# Antibody Fv variants against a Mesorhizobium NIPSNAP protein

The target is a NIPSNAP domain-containing protein from Mesorhizobium.

Target sequence: MIYELRHYVPIEGMKDKMRERFARDSLPLFRKTGIKLMDFWETPDTGEIWYVVEWPSEEAVKKGWEDFVQTPEWKEIAARTEQDGPLSTSRGIVLKRPDFVKSEWPMPLHVPDHQ

Starting Fv, numbered sequentially along each chain: VH: EVQLVESGGGLVQPGGSLRLSCAASGFKFSNFEMNWVRQAPGKGLEWVGEIQLKVHSSTTHYAESVKGRFTISRDDSKNSLYLQMNSLKTEDTAVYYCARIHGPLLDLMSPLRKDQPWGQGTTVTVSS VL: DIVMTQTPLSLSVTPGQPASISCKSSQSVKDNNGYDFLNWVLQKPGQSPQRLIYEASKRASGVPDRFSGSGSGTDFTLKISRVEAEDVGVYYCMQTLELVTFGQGTKLEIK

In silico complex, binder last:
């Protein structure tokens, strides 16, 4: 399995909007579209967001996100929430479990349907 | 409607200075990286420099050909981008465009990756 | 600096015929997420530049589907399936992975 560690840094003034979109829109849509969210964190003082997604292969990472952004649901969410511009910068790092680490994530993170 | 409008071009002698302005409207200017691009008569497009967002400390970068002579700044309260050009040379003669060009740090899921507005340009002529 | 090299530097095309422009970069324009930061820009006579293609293969808003981009890493192609009179201008490839650099341009003319 391949993992992707994603890091989001809120643009000035957008921290609450970024946080709210993840909670109300993005995470429920990850669940609905089958994106396997393994864990999710925020940096206590800066409000930066970090999360891990499980993918079947490195090739699946780009395709998975391309399919996600083409969903009608995401197009509607992004158009509504980014009227004033983007909420964050972001970057992902592709990772693999090295041979000397035998543990796996026990299961994907449970994402509530509604807050 | 997104608009970028450059101004401040003109005729200047070698060694002189000019300050170009770019007025932005129709989007939240403070949330975007901004760039200057120039085009010498009969030549191709040449990137001049960028200025990043406040979250990246409004960091500037310049093409080697203008480094040390040109300074990019922004005033987010006036939705304005500036290019201060000093020690001008005849090879700086060009049409200067401001453009909203983004690099790899923009959220890959943002629909704003589709957009790249350009201004209409302002002409700078450096000759004696 | 990433150097962008276009071929050919000029094209003369009969209306309705296809056209193809190649762009090669001196190093990969693919980021750590696997996205190619390769753009195609058109400057029509007397106009400001306008972007046609971003991320190697995605069409910008309002761009006709006769324009398509392909390639990855260092080798990229812009294709016009059926050239029209309004397609006249200079086409540039442009990378935005590390700062911004342009190719030399390809002038498209109708013959």

Every structure and binding effect described here is computed, and none is measured.

## The CDR-L1 loop

Round 1 makes the edit VL Gly34→Ser in the starting design, the first parent. That design cannot be placed reliably on the target, so the glycine has no contacts to describe. The Fv bearing the serine is predicted to hold the target about as well as the parent. Its placement is still uncertain, which leaves no structural reading of the result, and the edit is dropped.

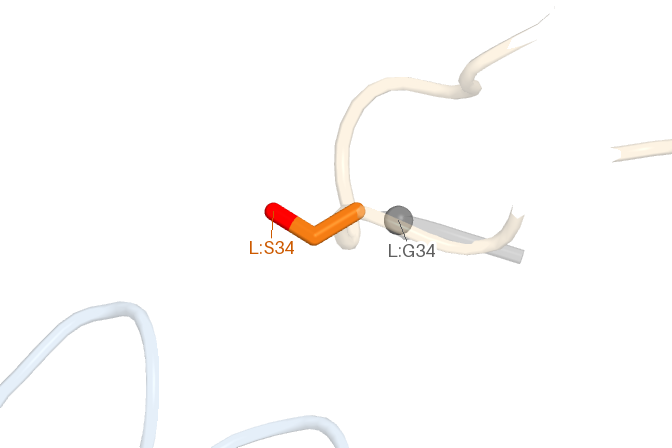
VL Gly34→Ser, with no target residue near enough to draw; close-ups show the old side chain in gray, the new one in orange and target residues in blue. The close-ups each come from a single predicted structure, whose polar contacts are dashed; the discussion ignores those that don't recur across predictions.

Round 2 tries VL Asn33→Glu, next door, where the old residue likewise has no assignable partners. With this edit, predicted binding improves. The Fv now takes a definite position, in which Glu33 forms a salt bridge with target Arg6, lies against Arg91 and Gly92, and hydrogen-bonds to the Gly92 backbone. The new charge pair probably anchors the loop on the target's strands, outweighing any repulsion from nearby target Glu4. This variant becomes the parent.

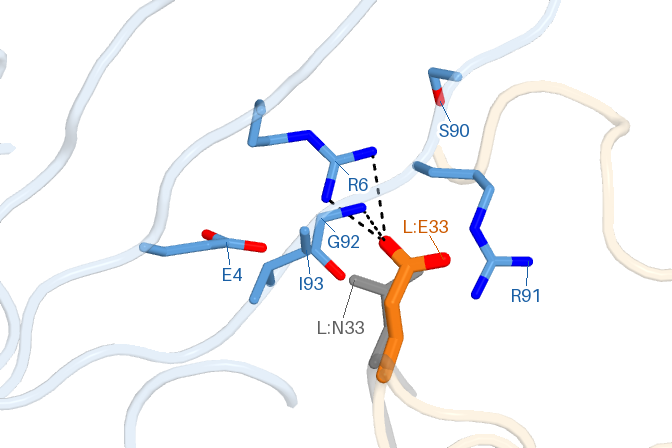
VL Asn33→Glu, with target Glu4, Arg6, Arg91 and Gly92.

## Charged positions in CDR-H3 and CDR-L1

Round 3 combines VH Asp107→Ser with VL Glu33→Arg. In the parent, Asp107 of CDR-H3 makes a salt bridge with target Arg21, touches and hydrogen-bonds to Ser90, and sits near the like charge of Glu82. VL Glu33 pairs with target Arg6. The computed change in binding is a decrease, and the Fv no longer has a dependable placement. An arginine facing Arg6 would be expected to repel it, but two acidic groups go at once, so neither edit can be blamed alone. Both are dropped.

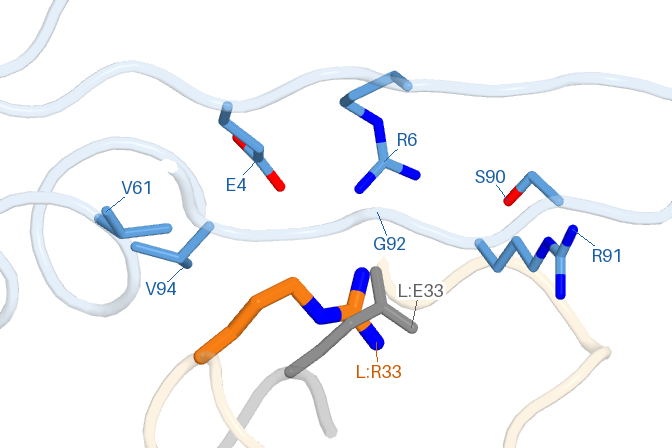
VL Glu33→Arg, with target Glu4, Arg6, Val61 and Gly92.

Round 4 changes only the aspartate that meets target Arg21 and Ser90, with VH Asp107→Gln. The edit is a predicted loss for binding, and the complex is too uncertain to yield new contacts. Glutamine can still make hydrogen bonds but is longer and neutral, which suggests that the site depends on aspartate's charge, its short reach or both. The parent keeps Asp107.

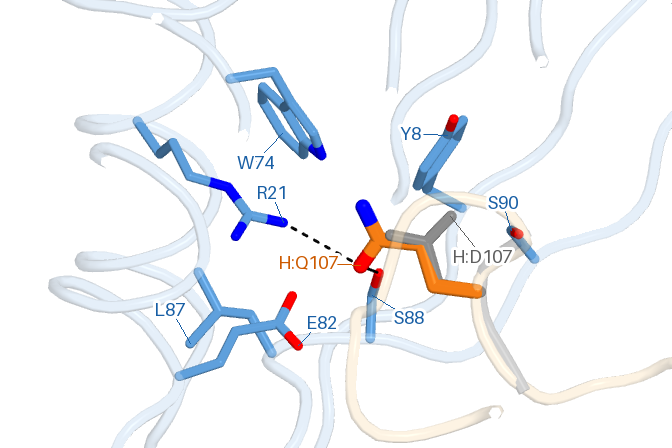
VH Asp107→Gln, with target Tyr8, Arg21, Glu82 and Ser90.

## CDR-H3 and its surroundings

Round 5 makes VH Met109→Thr. The methionine rests against a largely aromatic patch of the target, formed by Tyr8 on a strand and the helical residues Trp65, Phe68, Val69 and Trp74, and its backbone hydrogen-bonds to Trp74. The Fv bearing threonine is predicted to stick to the target better than the parent.

Thr109 gives up Tyr8 but keeps the helical contacts and the backbone bond. Meanwhile VH Asp107 gains a hydrogen bond to target Tyr8 and loses its salt bridge with Arg21, and VH Asn31 comes into contact with target Ile11. A compact, partly polar side chain may let the loop seat better while still covering the patch. Thr109 is carried forward.

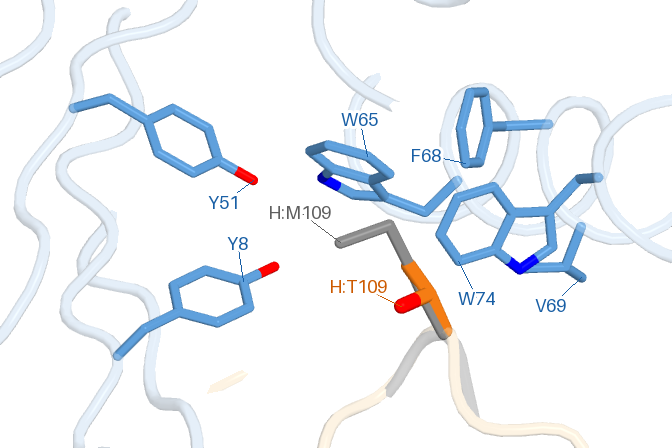
VH Met109→Thr, with target Tyr8, Trp65, Phe68, Val69 and Trp74.

Round 6 tries VH Leu105→Pro. The leucine lies against target Thr89, and its main chain hydrogen-bonds to that of Ser90, on a strand. Here predicted binding suffers, and no trustworthy arrangement of the complex emerges. Proline has no amide hydrogen and restricts the backbone, so it plausibly disturbs the pairing with the strand as well as removing the leucine's packing. Leu105 stays.

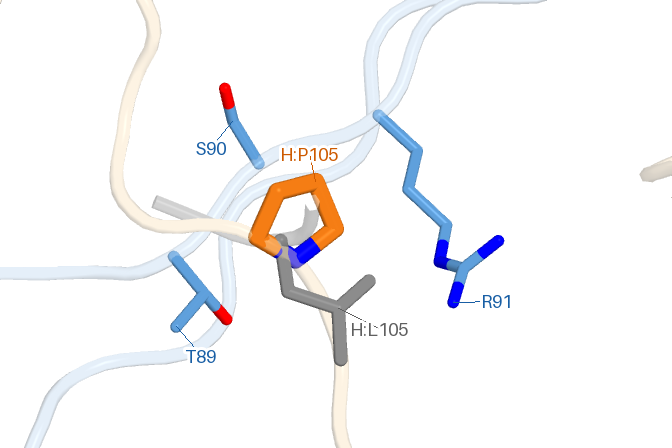
VH Leu105→Pro, with target Thr89, Ser90 and Arg91.

Round 7 makes VH Thr109→Ile, at the residue touching target Trp65, Phe68, Val69 and Trp74. The calculation returns a decrease in binding, with the Fv's position unresolved. Isoleucine keeps threonine's branched shape but has an ethyl group in place of the hydroxyl. Either the extra bulk or the missing polar group could be responsible, and a greasier side chain is apparently not enough to suit this hydrophobic patch. The parent is unchanged.

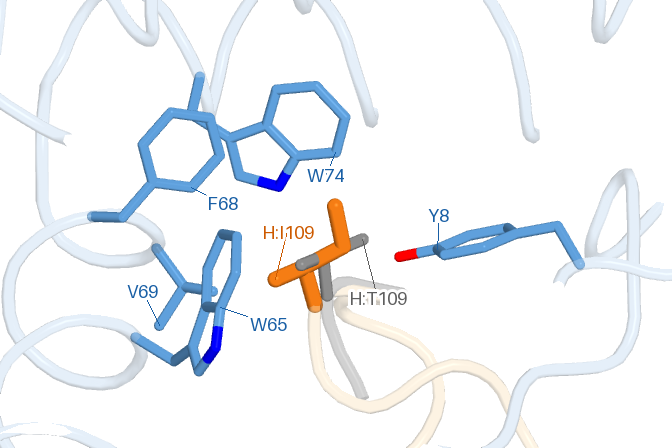
VH Thr109→Ile, with target Tyr8, Trp65, Phe68, Val69 and Trp74.

Round 8 pairs VH Thr109→Leu with VL Glu33→Lys, replacing the threonine on the aromatic patch and the glutamate that bridges to target Arg6. The pair is a large loss for modelled binding, and no contacts can be read with confidence. Lysine would bring a positive charge up to Arg6, and leucine may fit the patch less well than threonine, but their shares cannot be separated. Neither is kept.

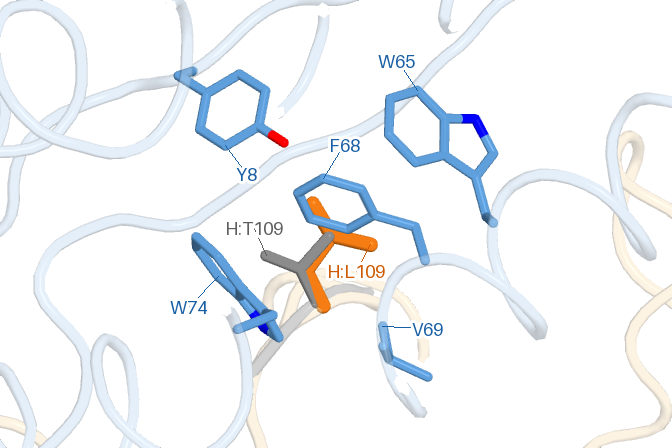
VH Thr109→Leu, with target Tyr8, Trp65, Phe68, Val69 and Trp74.

Round 9 combines VH Ser110→Gly and VH Pro111→Met. The serine hydrogen-bonds to target Glu82, and the proline leans on Ala78 in a target helix. The Fv bearing both edits is expected to bind far more weakly than the parent, and it finds no clear seat on the target. Together they remove a hydroxyl and a rigid ring, which probably costs a hydrogen bond and loosens the loop. The round does not show which matters more, and both are dropped.

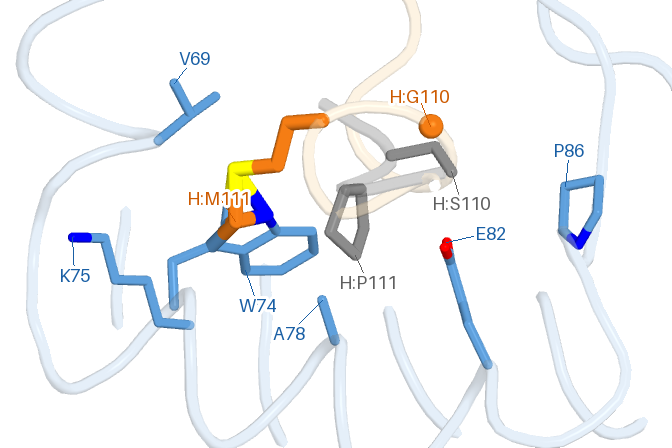
VH Ser110→Gly and VH Pro111→Met, with target Trp74, Ala78 and Glu82.

Round 10 tries VH Thr109→Gly, again where the parent meets target Trp65, Phe68, Val69 and Trp74. With glycine, computed binding suffers, and the docking becomes uncertain. The likely costs are lost side-chain packing and a more flexible backbone. Since threonine outranks methionine, isoleucine and glycine, the site seems to favor a small side chain that still reaches the patch. Thr109 remains.

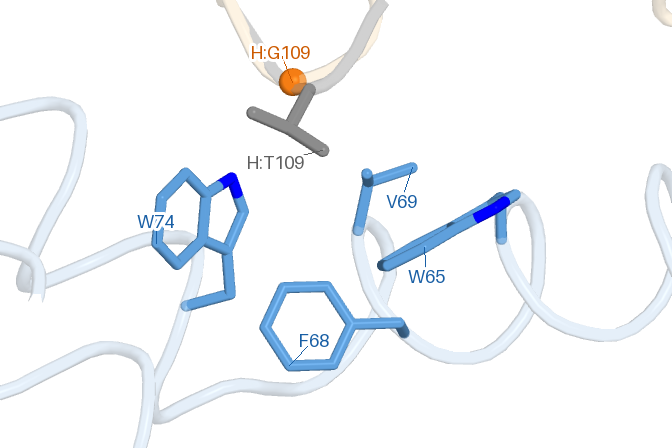
VH Thr109→Gly, with target Trp65, Phe68, Val69 and Trp74.

Round 11 makes VH Asp107→Ser on its own. In this parent the aspartate hydrogen-bonds to target Tyr8 and Ser90, still close to Glu82. The prediction is a large decrease in binding, without a credible placement. Serine's hydroxyl probably cannot stand in for a carboxylate that accepts bonds from both partners. The edit is therefore costly even with VL Glu33 intact, although the parent differs from that of round 3. It is not kept.

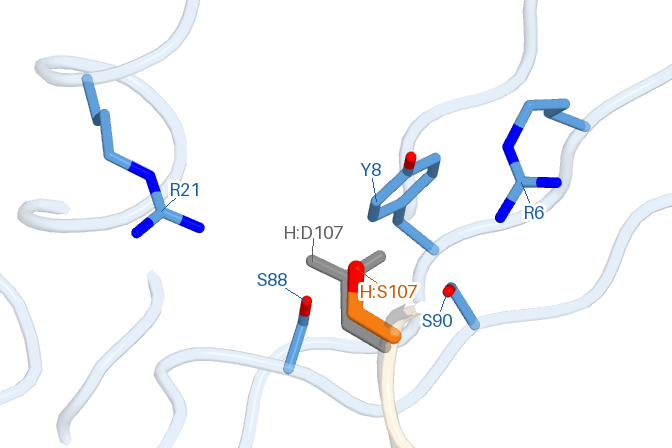
VH Asp107→Ser, with target Arg6, Tyr8, Arg21 and Ser90.

Round 12 tries VH Leu106→Ala, at a residue that rests on Pro86 in a target loop. The edit is a large predicted loss for binding, and where the variant sits is unclear. Alanine is presumably too short to cover the proline ring. The leucine may also support the shape of CDR-H3, since that contact alone hardly explains so large an effect. Leu106 is retained.

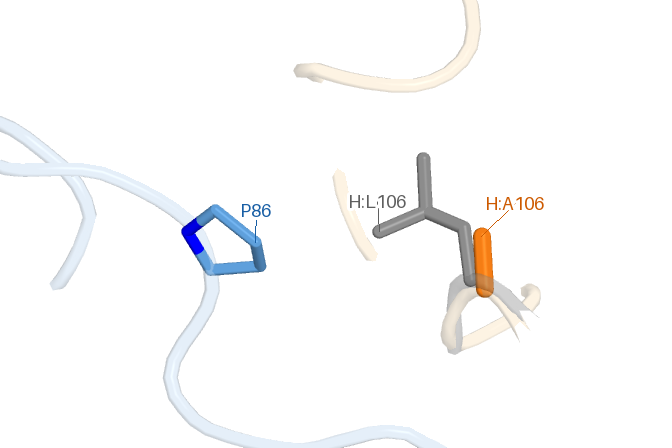
VH Leu106→Ala, with target Pro86.

## Around the target's loops

Round 13 combines VH Asn31→Ser in CDR-H1 with VL Tyr35→Phe in CDR-L1. The asparagine touches target Ile11 and hydrogen-bonds to the backbone of Asp84, while the tyrosine lies against target Lys62. The Fv bearing both edits is predicted to hold the target far better than the parent.

Ser31 now touches target Pro86, and Phe35 stays on Lys62. Elsewhere, VH Lys28 gains a main-chain hydrogen bond with target Asp84, VH Lys54 meets target Glu12 in a salt bridge, and VL Glu33 loses contact with target Arg91. The smaller serine may let the VH loops settle against the target's loops, but neither edit is tested alone, so the credit belongs to the pair. Both are carried forward.

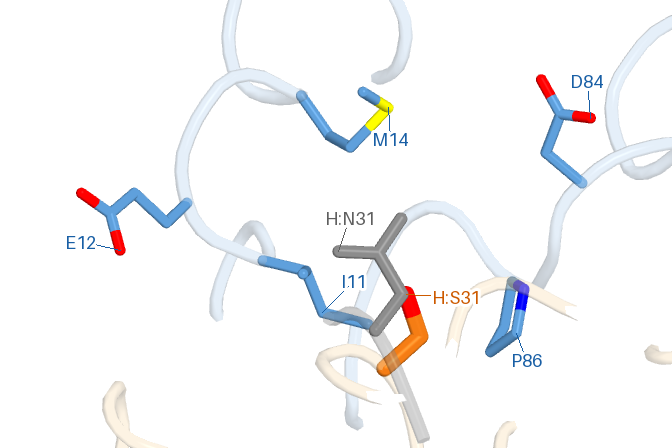
VH Asn31→Ser, with target Ile11, Glu12, Asp84 and Pro86.

Round 14 makes VH Phe32→Glu, where the aromatic ring covers target Gly85 and Pro86. With this edit, predicted binding suffers badly. The glutamate only grazes Pro86, and VH Asp107 loses its hydrogen bond to target Tyr8. A charged group is probably a poor substitute for a flat ring on this glycine-proline surface, especially in a loop that already carries Glu82 and Asp84. The parent keeps Phe32.

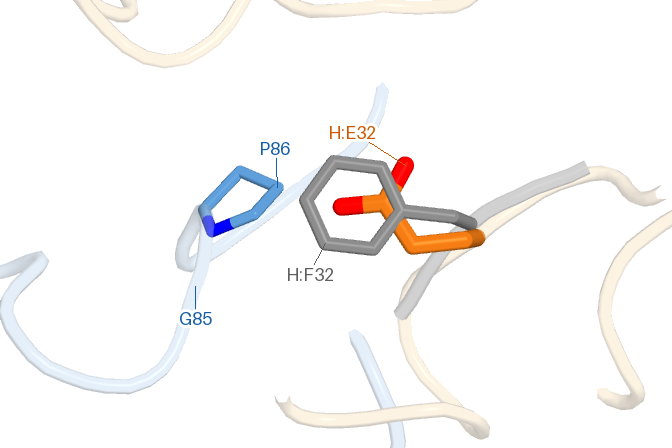
VH Phe32→Glu, with target Gly85 and Pro86.

Round 15 tries VH Leu112→Ala in CDR-H3, where the leucine sits against target Gly85. The computed change in binding is an increase. The alanine just brushes target Pro86, and VH Asp107 loses both its hydrogen bond to target Tyr8 and a salt bridge that it makes with Arg6 in the parent. These contacts do not explain the gain, though relief of crowding beside the target loop is one possibility. The edit is kept.

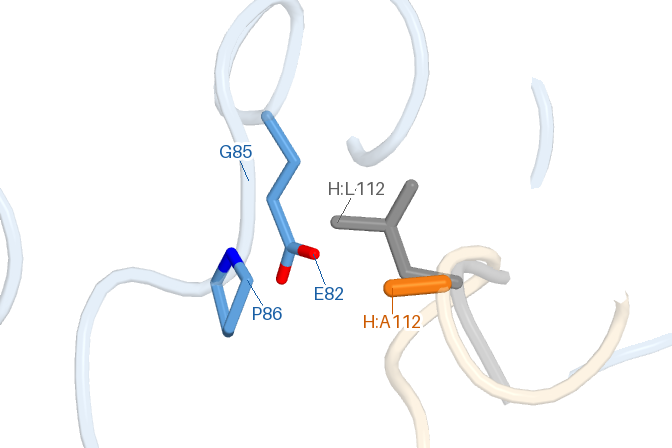
VH Leu112→Ala, with target Glu82, Gly85 and Pro86.

## The whole interface

The round 15 variant ranks best overall, with predicted binding far better than that of the start. It carries VH Asn31→Ser, Met109→Thr and Leu112→Ala, together with VL Asn33→Glu and Tyr35→Phe.

Its sequence is: VH: EVQLVESGGGLVQPGGSLRLSCAASGFKFSSFEMNWVRQAPGKGLEWVGEIQLKVHSSTTHYAESVKGRFTISRDDSKNSLYLQMNSLKTEDTAVYYCARIHGPLLDLTSPARKDQPWGQGTTVTVSS VL: DIVMTQTPLSLSVTPGQPASISCKSSQSVKDNEGFDFLNWVLQKPGQSPQRLIYEASKRASGVPDRFSGSGSGTDFTLKISRVEAEDVGVYYCMQTLELVTFGQGTKLEIK

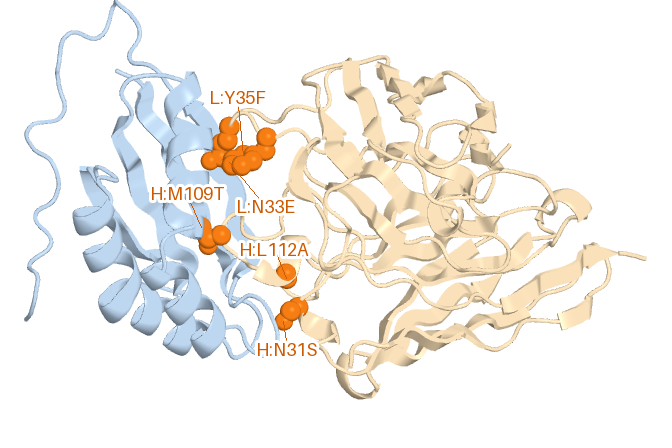
The final complex, with the target in pale blue, the Fv in pale orange and the side chains that differ from the start as orange spheres.

The predictions favor an interface built around CDR-H3. Along the target's strand, that means leucine at VH 105, with a backbone free to pair with target Ser90, and aspartate at VH 107, whose hydrogen bond to Ser90 persists while its other partners vary. At the aromatic patch they favor a compact threonine at VH 109, followed by Ser110 and Pro111 facing target Glu82 and Ala78. Target Pro86 is best covered by large nonpolar side chains, VH Phe32 and Leu106, while nearby VH 112 does better as alanine than as leucine.

Around this core, they favor glutamate at VL 33 opposite target Arg6, and VH Ser31 together with VL Phe35. The final model also has salt bridges from VH Lys54 to target Glu12 and from VL Lys58 to target Glu66, and VH Leu108 against target Arg6 and Trp65, although no edit tests these positions.

The predictions argue against proline at VH 105, alanine at VH 106, serine or glutamine at VH 107, bulkier side chains or glycine at VH 109, and an acid at VH 32. A positive charge at VL 33 and replacement of the VH Ser110–Pro111 pair also look worth avoiding, though that evidence comes only from combined edits.